Client: This site mixes acidic and basic side chains on a largely helical surface, so a binder has to negotiate both charges while finding somewhere to pack. The target is a carboxymuconolactone decarboxylase family protein from Pseudomonadota, and the binder is a nanobody.

Target sequence: MDYAKISKDTIGHLYAGYRSLHDPPLAAELKALIKLSVSQINGCDYCCNLHRNEALKLEVSKDKIESLPEFTISSLFSDAEKEALKWAESLTNLDGNKKVQRTELSKHFSEREIVDITICISLMHTFNRLAISMRDE

Starting nanobody: EVQLVESGGGLVQPGGSLRLSCAASGFRLNIYSMSWVRQAPGKGLEWVSYISSYEGDTNYADSVKGRFTISRDNSKNTLYLQMNSLRAEDTASYYCARVLAGTRIYLVWGQGTLVTVSS

Predicted complex (target, then binder):
Amino acid sequence: MDYAKISKDTIGHLYAGYRSLHDPPLAAELKALIKLSVSQINGCDYCCNLHRNEALKLEVSKDKIESLPEFTISSLFSDAEKEALKWAESLTNLDGNKKVQRTELSKHFSEREIVDITICISLMHTFNRLAISMRDE
Amino acid sequence: EVQLVESGGGLVQPGGSLRLSCAASGFRLNIYSMSWVRQAPGKGLEWVSYISSYEGDTNYADSVKGRFTISRDNSKNTLYLQMNSLRAEDTASYYCARVLAGTRIYLVWGQGTLVTVSS
Repeated sequence: MDYAKISKDTIGHLYAGYRSLHDPPLAAELKALIKLSVSQINGCDYCCNLHRNEALKLEVSKDKIESLPEFTISSLFSDAEKEALKWAESLTNLDGNKKVQRTELSKHFSEREIVDITICISLMHTFNRLAISMRDE
Repeated sequence: EVQLVESGGGLVQPGGSLRLSCAASGFRLNIYSMSWVRQAPGKGLEWVSYISSYEGDTNYADSVKGRFTISRDNSKNTLYLQMNSLRAEDTASYYCARVLAGTRIYLVWGQGTLVTVSS
């Protein structure tokens, strides 16, 4: 099912949401890693390939991309990146203590950045669901 | 719950072939970097081969290059080691392991499967 053609206007607005996140303050590399991480957890192989290539184009090292599923023990991720990725995991798995995690996030990110991270995660869930449920093969 | 189970070991004559399997459960194999590691009797661990999570880029120890092939089948969640032209010095317990990419840090191990190369 070609959902991007079938619901062209609605999909267009969702992509515009992503384009709004393209501007500072949030780093493009972090957004790519968040999208890849959410896609890995949700099992969207199409989305994983797309966002792995996005990260490569942003010159994220191959070792960093490949170690993403084990980011908590990798020295290739900053503390800020680890907190953002933990947030993405918690929102995706519906676990963790959101109040504690928001406190840890605020050590590294502004309120605007935290909202933008959360929107990035939410939009990736939307596109993961569309791809998993509606893509043929 | 996370588990790796090796199989396919056994006794084989020099020059023979074996295919080892490593069944993964509790995680999806295709998003992780994986290695085969072996331990000869009375010796330390020796890295054998590596496969990356995405493009499936492979790498081999010099001692096995051209004879061994690492592969995976994501639909079966299984890693393989095809071993050809086996030699007595290949005698070892063979382990598959989930590895932190770009390192020799092994995070999840199998129980191993014994390969004996003897005439």

Consultant: Every structure and outcome here is a model's prediction, plausible but unverified by measurement. Numbering is sequential along each chain, with no antibody scheme. Each step alters the best nanobody so far, the parent sequence.

Client: Take Asp57 to Glu in CDR2 with Val99 to Glu in CDR3. Asp57 forms a salt bridge with target Lys62, and Val99 grazes target Glu70. Does the variant hold on as well as before?

Consultant: No, it is predicted to hold far less well, and no reliable pose emerges. A longer acid may misfit Lys62, or Glu99 may repel Glu70; the two effects cannot be separated.

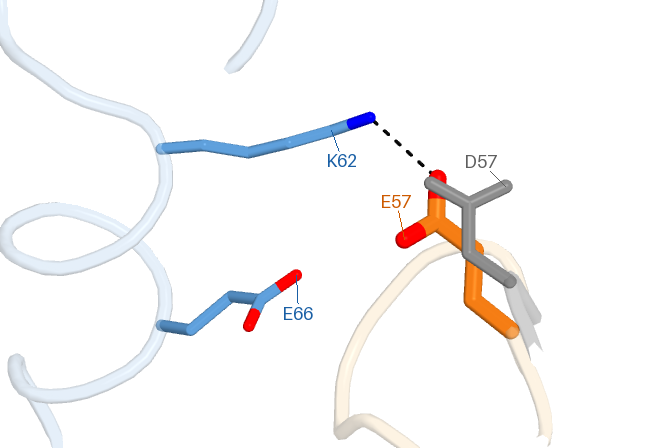
Asp57 to Glu near target Lys62 and Glu66, with the old side chain gray, the new one orange and target residues blue. Here and below, any dashes link polar atoms that lie close in one sampled model; some don't hold up in repeat predictions, and the text doesn't count them.

Client: Tyr54 in CDR2 hydrogen-bonds to target Gln40 and rests against target Arg52 and Glu66. Does Tyr54 to Phe raise, lower or preserve binding?

Consultant: It roughly preserves predicted binding, and the parent sequence keeps Tyr. The Phe ring lies against target Gln40 and Cys48, so packing may make up for the lost hydrogen bond.

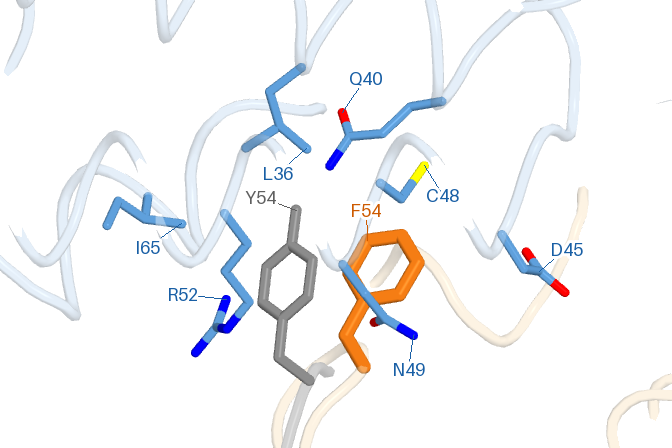
Tyr54 to Phe, with target Gln40, Cys48 and Arg52.

Client: Ser33 in CDR1 only brushes target Glu66. Is Ser33 to Arg harmful or helpful to the complex?

Consultant: Helpful, in the model, and Arg33 joins the parent sequence. It forms salt bridges with target Asp63 and Glu66. Its long, positive side chain probably reaches an acidic patch that serine is too short to use.

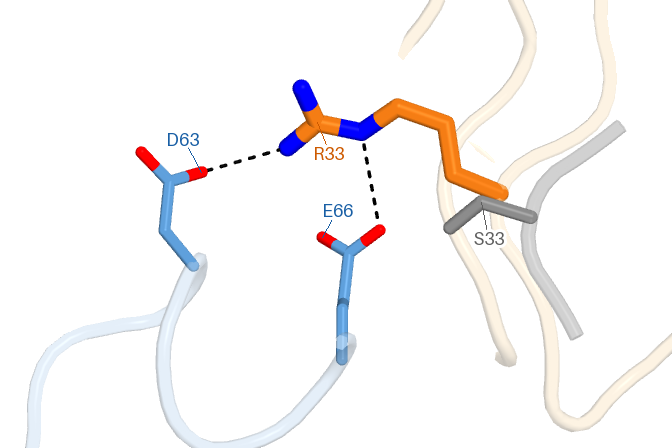
Ser33 to Arg, with target Asp63 and Glu66.

Client: Ile31 in CDR1 now sits against target Gln40 and Pro69. True or false: Ile31 to Trp would favor binding.

Consultant: False; it is expected to disfavor binding strongly. Trp keeps Gln40 but loses Pro69. Binder Ser53 gains a hydrogen bond to target Glu66, while binder Arg28 loses one to the Gln40 backbone. The bulky indole may push CDR1 out of place.

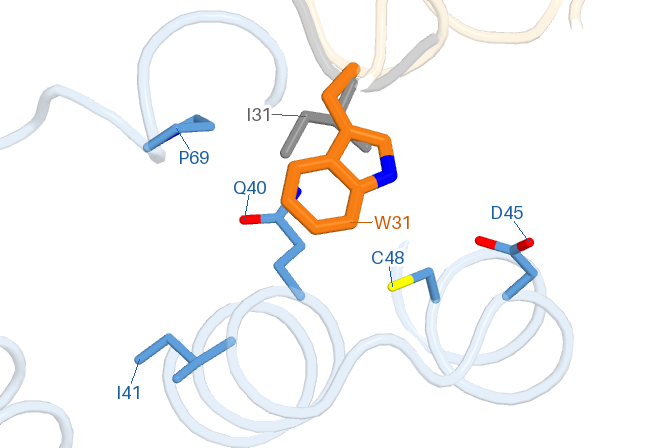
Ile31 to Trp, with target Gln40 and Pro69.

Client: Ala101 in CDR3 nestles against target Asp63, Glu66 and Ser67. With Ala101 to Gly, does the nanobody hold on as well?

Consultant: No, predicted binding is much weaker, with no dependable pose. Glycine removes a methyl group that likely fits snugly against the helix, and it may also loosen the loop.

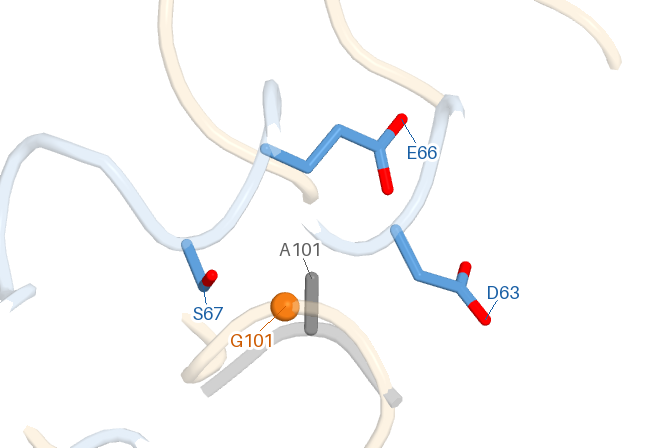
Ala101 to Gly, with target Asp63, Glu66 and Ser67.

Client: In this parent sequence, Tyr54 leans on target Cys48 and Arg52. Does Tyr54 to His raise, lower or preserve binding?

Consultant: It lowers computed binding sharply, and the model cannot place the nanobody with confidence. A smaller, more polar ring may cover this patch less well than Tyr or Phe.

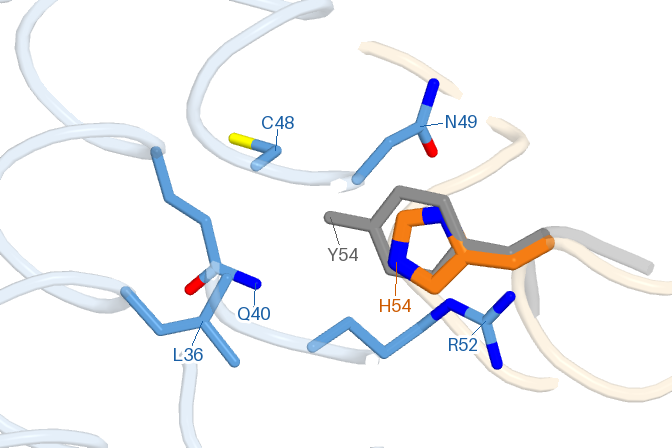
Tyr54 to His, overlaid on the parent's pose, with target Cys48 and Arg52.

Client: Now pair Tyr54 to Phe with Glu55 to Asp. Tyr54 has those same contacts, and Glu55 forms a salt bridge with target Arg52. Harmful or helpful?

Consultant: Helpful, by prediction, and both carry forward. Asp55 has no lasting contact, while Phe54 settles among target Arg52, Leu56, Lys62, Ile65 and Glu66. Binder Ser53 trades packing on Glu66 for a hydrogen bond, though binder Asp57 brings a like charge near that acid. Releasing the salt bridge may let the ring find a better seat. Phe alone is neutral in an earlier parent sequence, but Asp55 is not tested alone, so neither gets sole credit.

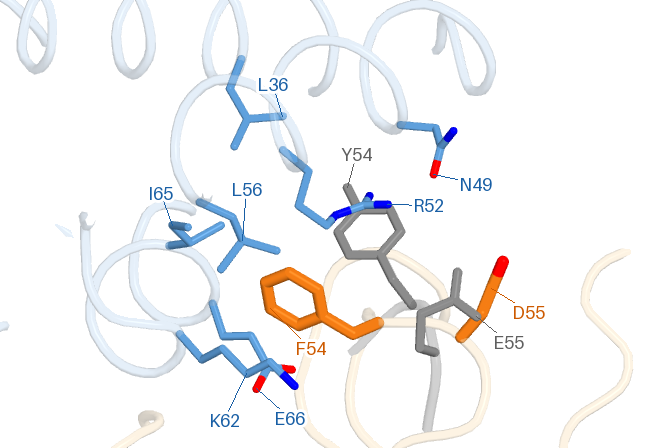
Tyr54 to Phe and Glu55 to Asp, with target Arg52, Leu56 and Ile65.

Client: Consider Arg33 to Ala with Phe54 to Tyr. Arg33 bridges target Asp63 and Glu66, and Phe54 occupies the seat just described. True or false: the pair would favor binding.

Consultant: False; modelled binding falls steeply. Ala33 makes no stable contact, and binder Ala101 loses Asp63. Tyr54 returns to target Cys48 and Arg52, hydrogen-bonding to target Gln40. Binder Asp55 gains salt bridges to target Arg52 and Lys62 but nears Glu66. Losing the arginine's charge pairing is a plausible cause, though this step does not isolate it.

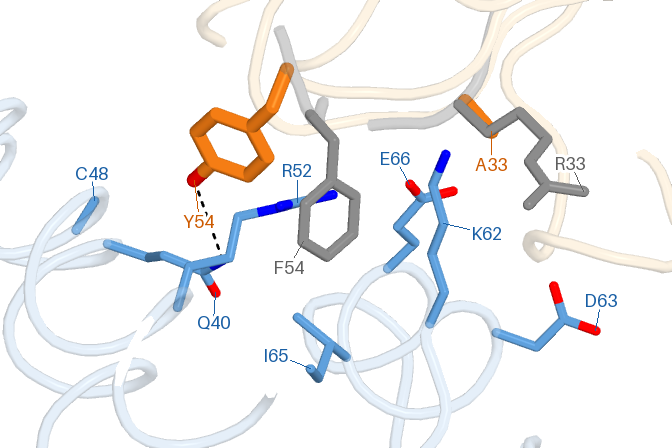
Arg33 to Ala and Phe54 to Tyr, with target Gln40, Arg52, Asp63 and Glu66.

Client: Binder Ser52 in CDR2 scarcely meets target Glu66. Does the Ser52 to Asp variant hold on as well?

Consultant: Yes, and even better by prediction, so Asp52 enters the parent sequence. It lies against Glu66 despite their like charges. The backbone of binder Ser53 gains a hydrogen bond to target Arg52, and binder Phe54 leaves target Lys62 and gains target Asp45 and Cys48. Binder Arg33 loses its bridge to Glu66, and binder Asn30 its hydrogen bond to Asp45. CDR2 may be better seated, but these mixed contacts do not clearly explain the gain.

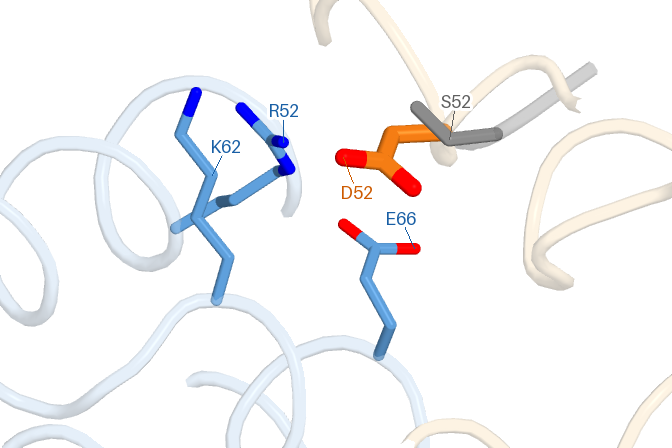
Ser52 to Asp, with target Arg52, Lys62 and Glu66.

Client: Arg28 in CDR1 makes a salt bridge with target Asp45. Does Arg28 to Lys raise, lower or preserve binding?

Consultant: It approximately preserves computed binding, and Arg28 stays. Lys keeps the bridge, although binder Ser53 loses its backbone hydrogen bond to target Arg52. Either positive side chain seems adequate here.

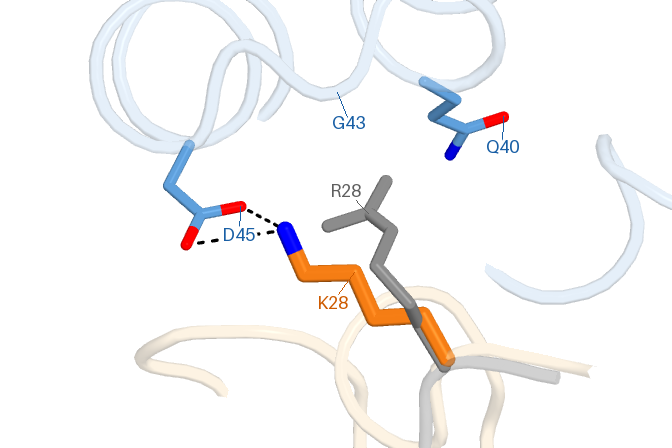
Arg28 to Lys, with target Gln40, Gly43 and Asp45.

Client: Leu100 in CDR3 presses against target Ile73. Is Leu100 to Gly harmful or helpful?

Consultant: Very harmful, in the model. Gly only skims target Ser67, Glu70 and Ile73. Binder Ala101 slips from target Asp63 and Glu66 to target Ser74, and binder Tyr32 loses Glu70. New links from binder Asp55 to target Lys62 and from the binder Gly102 backbone to Ser67 do not compensate. Leucine probably acts as a hydrophobic anchor that positions the loop.

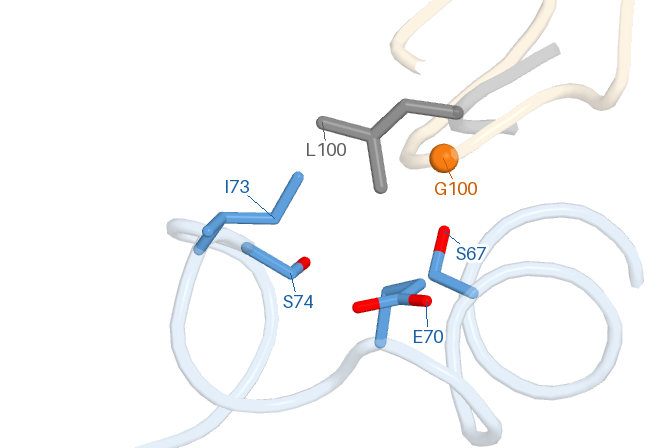
Leu100 to Gly, with target Ser67, Glu70 and Ile73.

Client: Arg33 now pairs with target Asp63 and lies along target Glu66. True or false: Arg33 to Tyr would favor binding.

Consultant: False; predicted binding is far poorer, with no trustworthy pose. Tyrosine offers bulk but no positive charge, which this acidic patch appears to want.

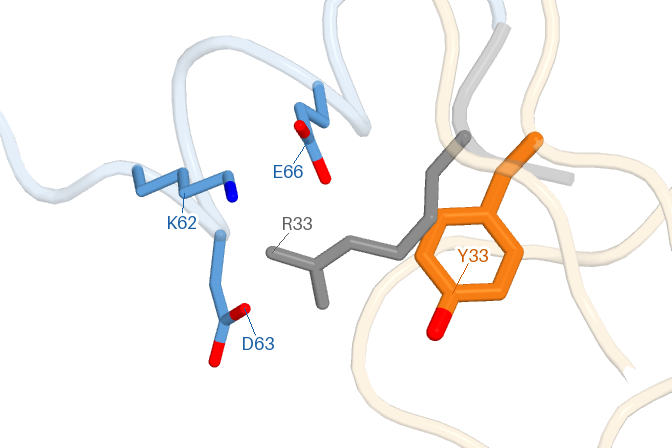
Arg33 to Tyr, with target Lys62, Asp63 and Glu66.

Client: Phe54 now covers target Asp45, Cys48, Asn49 and Arg52. Does the Phe54 to Lys variant hold on as well?

Consultant: No, it is expected to hold much less well, and its placement is uncertain. Lysine lacks the ring's flat packing face and may be repelled by target Arg52.

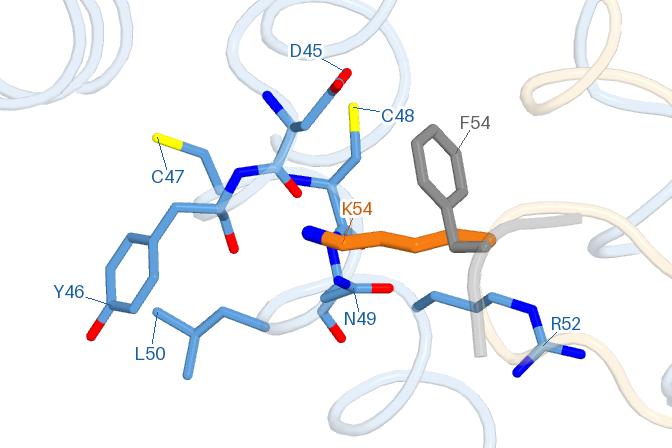
Phe54 to Lys, overlaid on the parent's pose, with target Asp45, Cys48, Asn49 and Arg52.

Client: Ser53 in CDR2 hydrogen-bonds to target Arg52 and Glu66 through both backbone and side chain. Does Ser53 to Glu raise, lower or preserve binding?

Consultant: It lowers modelled binding greatly, leaving no convincing pose. Glutamate is probably too long for this tight network, and it adds another negative charge beside Glu66.

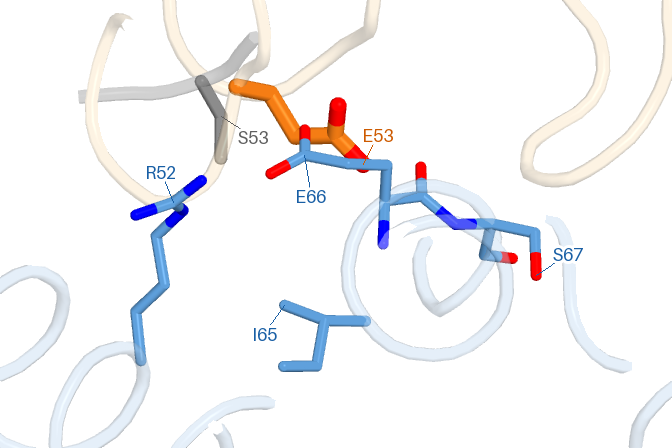
Ser53 to Glu, overlaid on the parent's pose, with target Arg52 and Glu66.

Client: From those same hydrogen bonds, is the smaller substitution Ser53 to Ala harmful or helpful?

Consultant: Markedly harmful, by prediction. Of those bonds, only the backbone one to target Glu66 survives. Binder Asp55 gains a bridge to target Lys62 but approaches Glu66's like charge. Since alanine adds no bulk, the serine hydroxyl itself seems to matter.

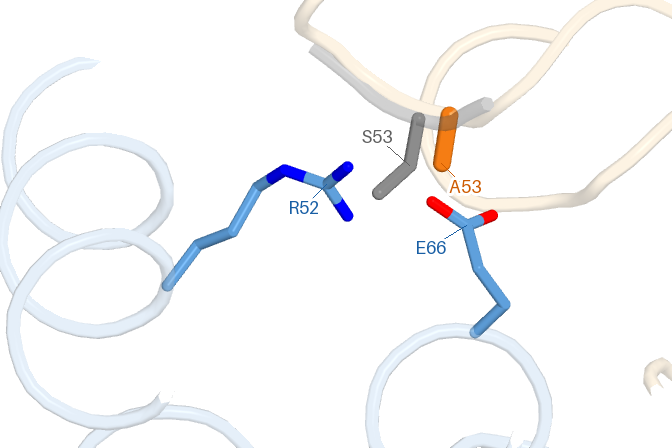
Ser53 to Ala, with target Arg52 and Glu66.

Client: Arg33 still bridges target Asp63 and touches target Glu66. True or false: Arg33 to Asn would favor binding.

Consultant: False; computed binding drops a long way, and no clear pose is found. Asparagine is polar but short and neutral, which again suggests a need for reach and positive charge.

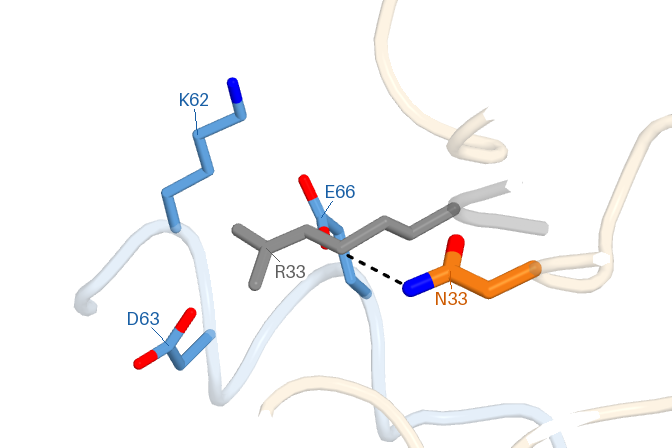
Arg33 to Asn, with target Lys62, Asp63 and Glu66.

Client: Which design comes out best overall?

Consultant: The one carrying Ser33 to Arg, Ser52 to Asp, Tyr54 to Phe and Glu55 to Asp. It is predicted to bind far better than the starting nanobody, with a confidently modelled interface.

Its sequence: EVQLVESGGGLVQPGGSLRLSCAASGFRLNIYRMSWVRQAPGKGLEWVSYIDSFDGDTNYADSVKGRFTISRDNSKNTLYLQMNSLRAEDTASYYCARVLAGTRIYLVWGQGTLVTVSS

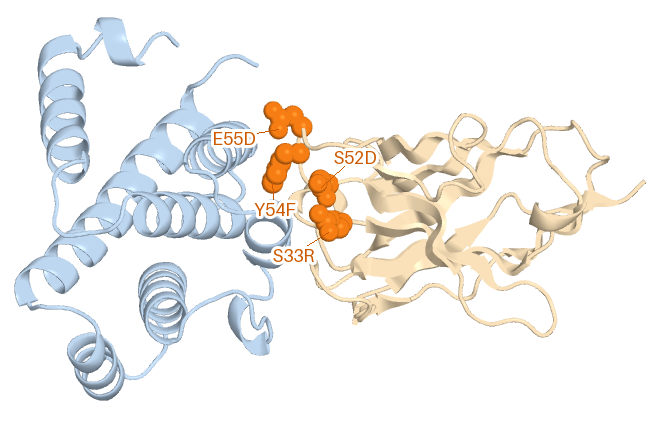
The final complex, with the target pale blue, the nanobody pale orange and side chains that differ from the start as orange spheres.

Client: What does this target want from a binder?

Consultant: The predictions favor opposite charges spread around the site. Binder Arg33 meets target Asp63, and Arg or Lys at binder position 28 meets target Asp45. Binder Asp57 pairs with target Lys62, and binder Arg98 with target Glu70, though neither is tested alone. In CDR2 they favor a small hydroxyl at 53, linking target Arg52 and Glu66, and a nonpolar aromatic ring at 54, accompanied by Asp55. They also favor Asp52, so a nearby like charge need not rule out a substitution.

In CDR3 they favor close nonpolar packing, with Leu100 on target Ile73 and Ala101's methyl against the helix. Binder Tyr32 and Leu107, never varied, add packing around target Glu70. The predictions argue against glycine at binder position 100 or 101, tryptophan at 31, neutral replacements at 33, His or Lys at 54, Glu at 57 and 99 together, and giving up the serine at 53.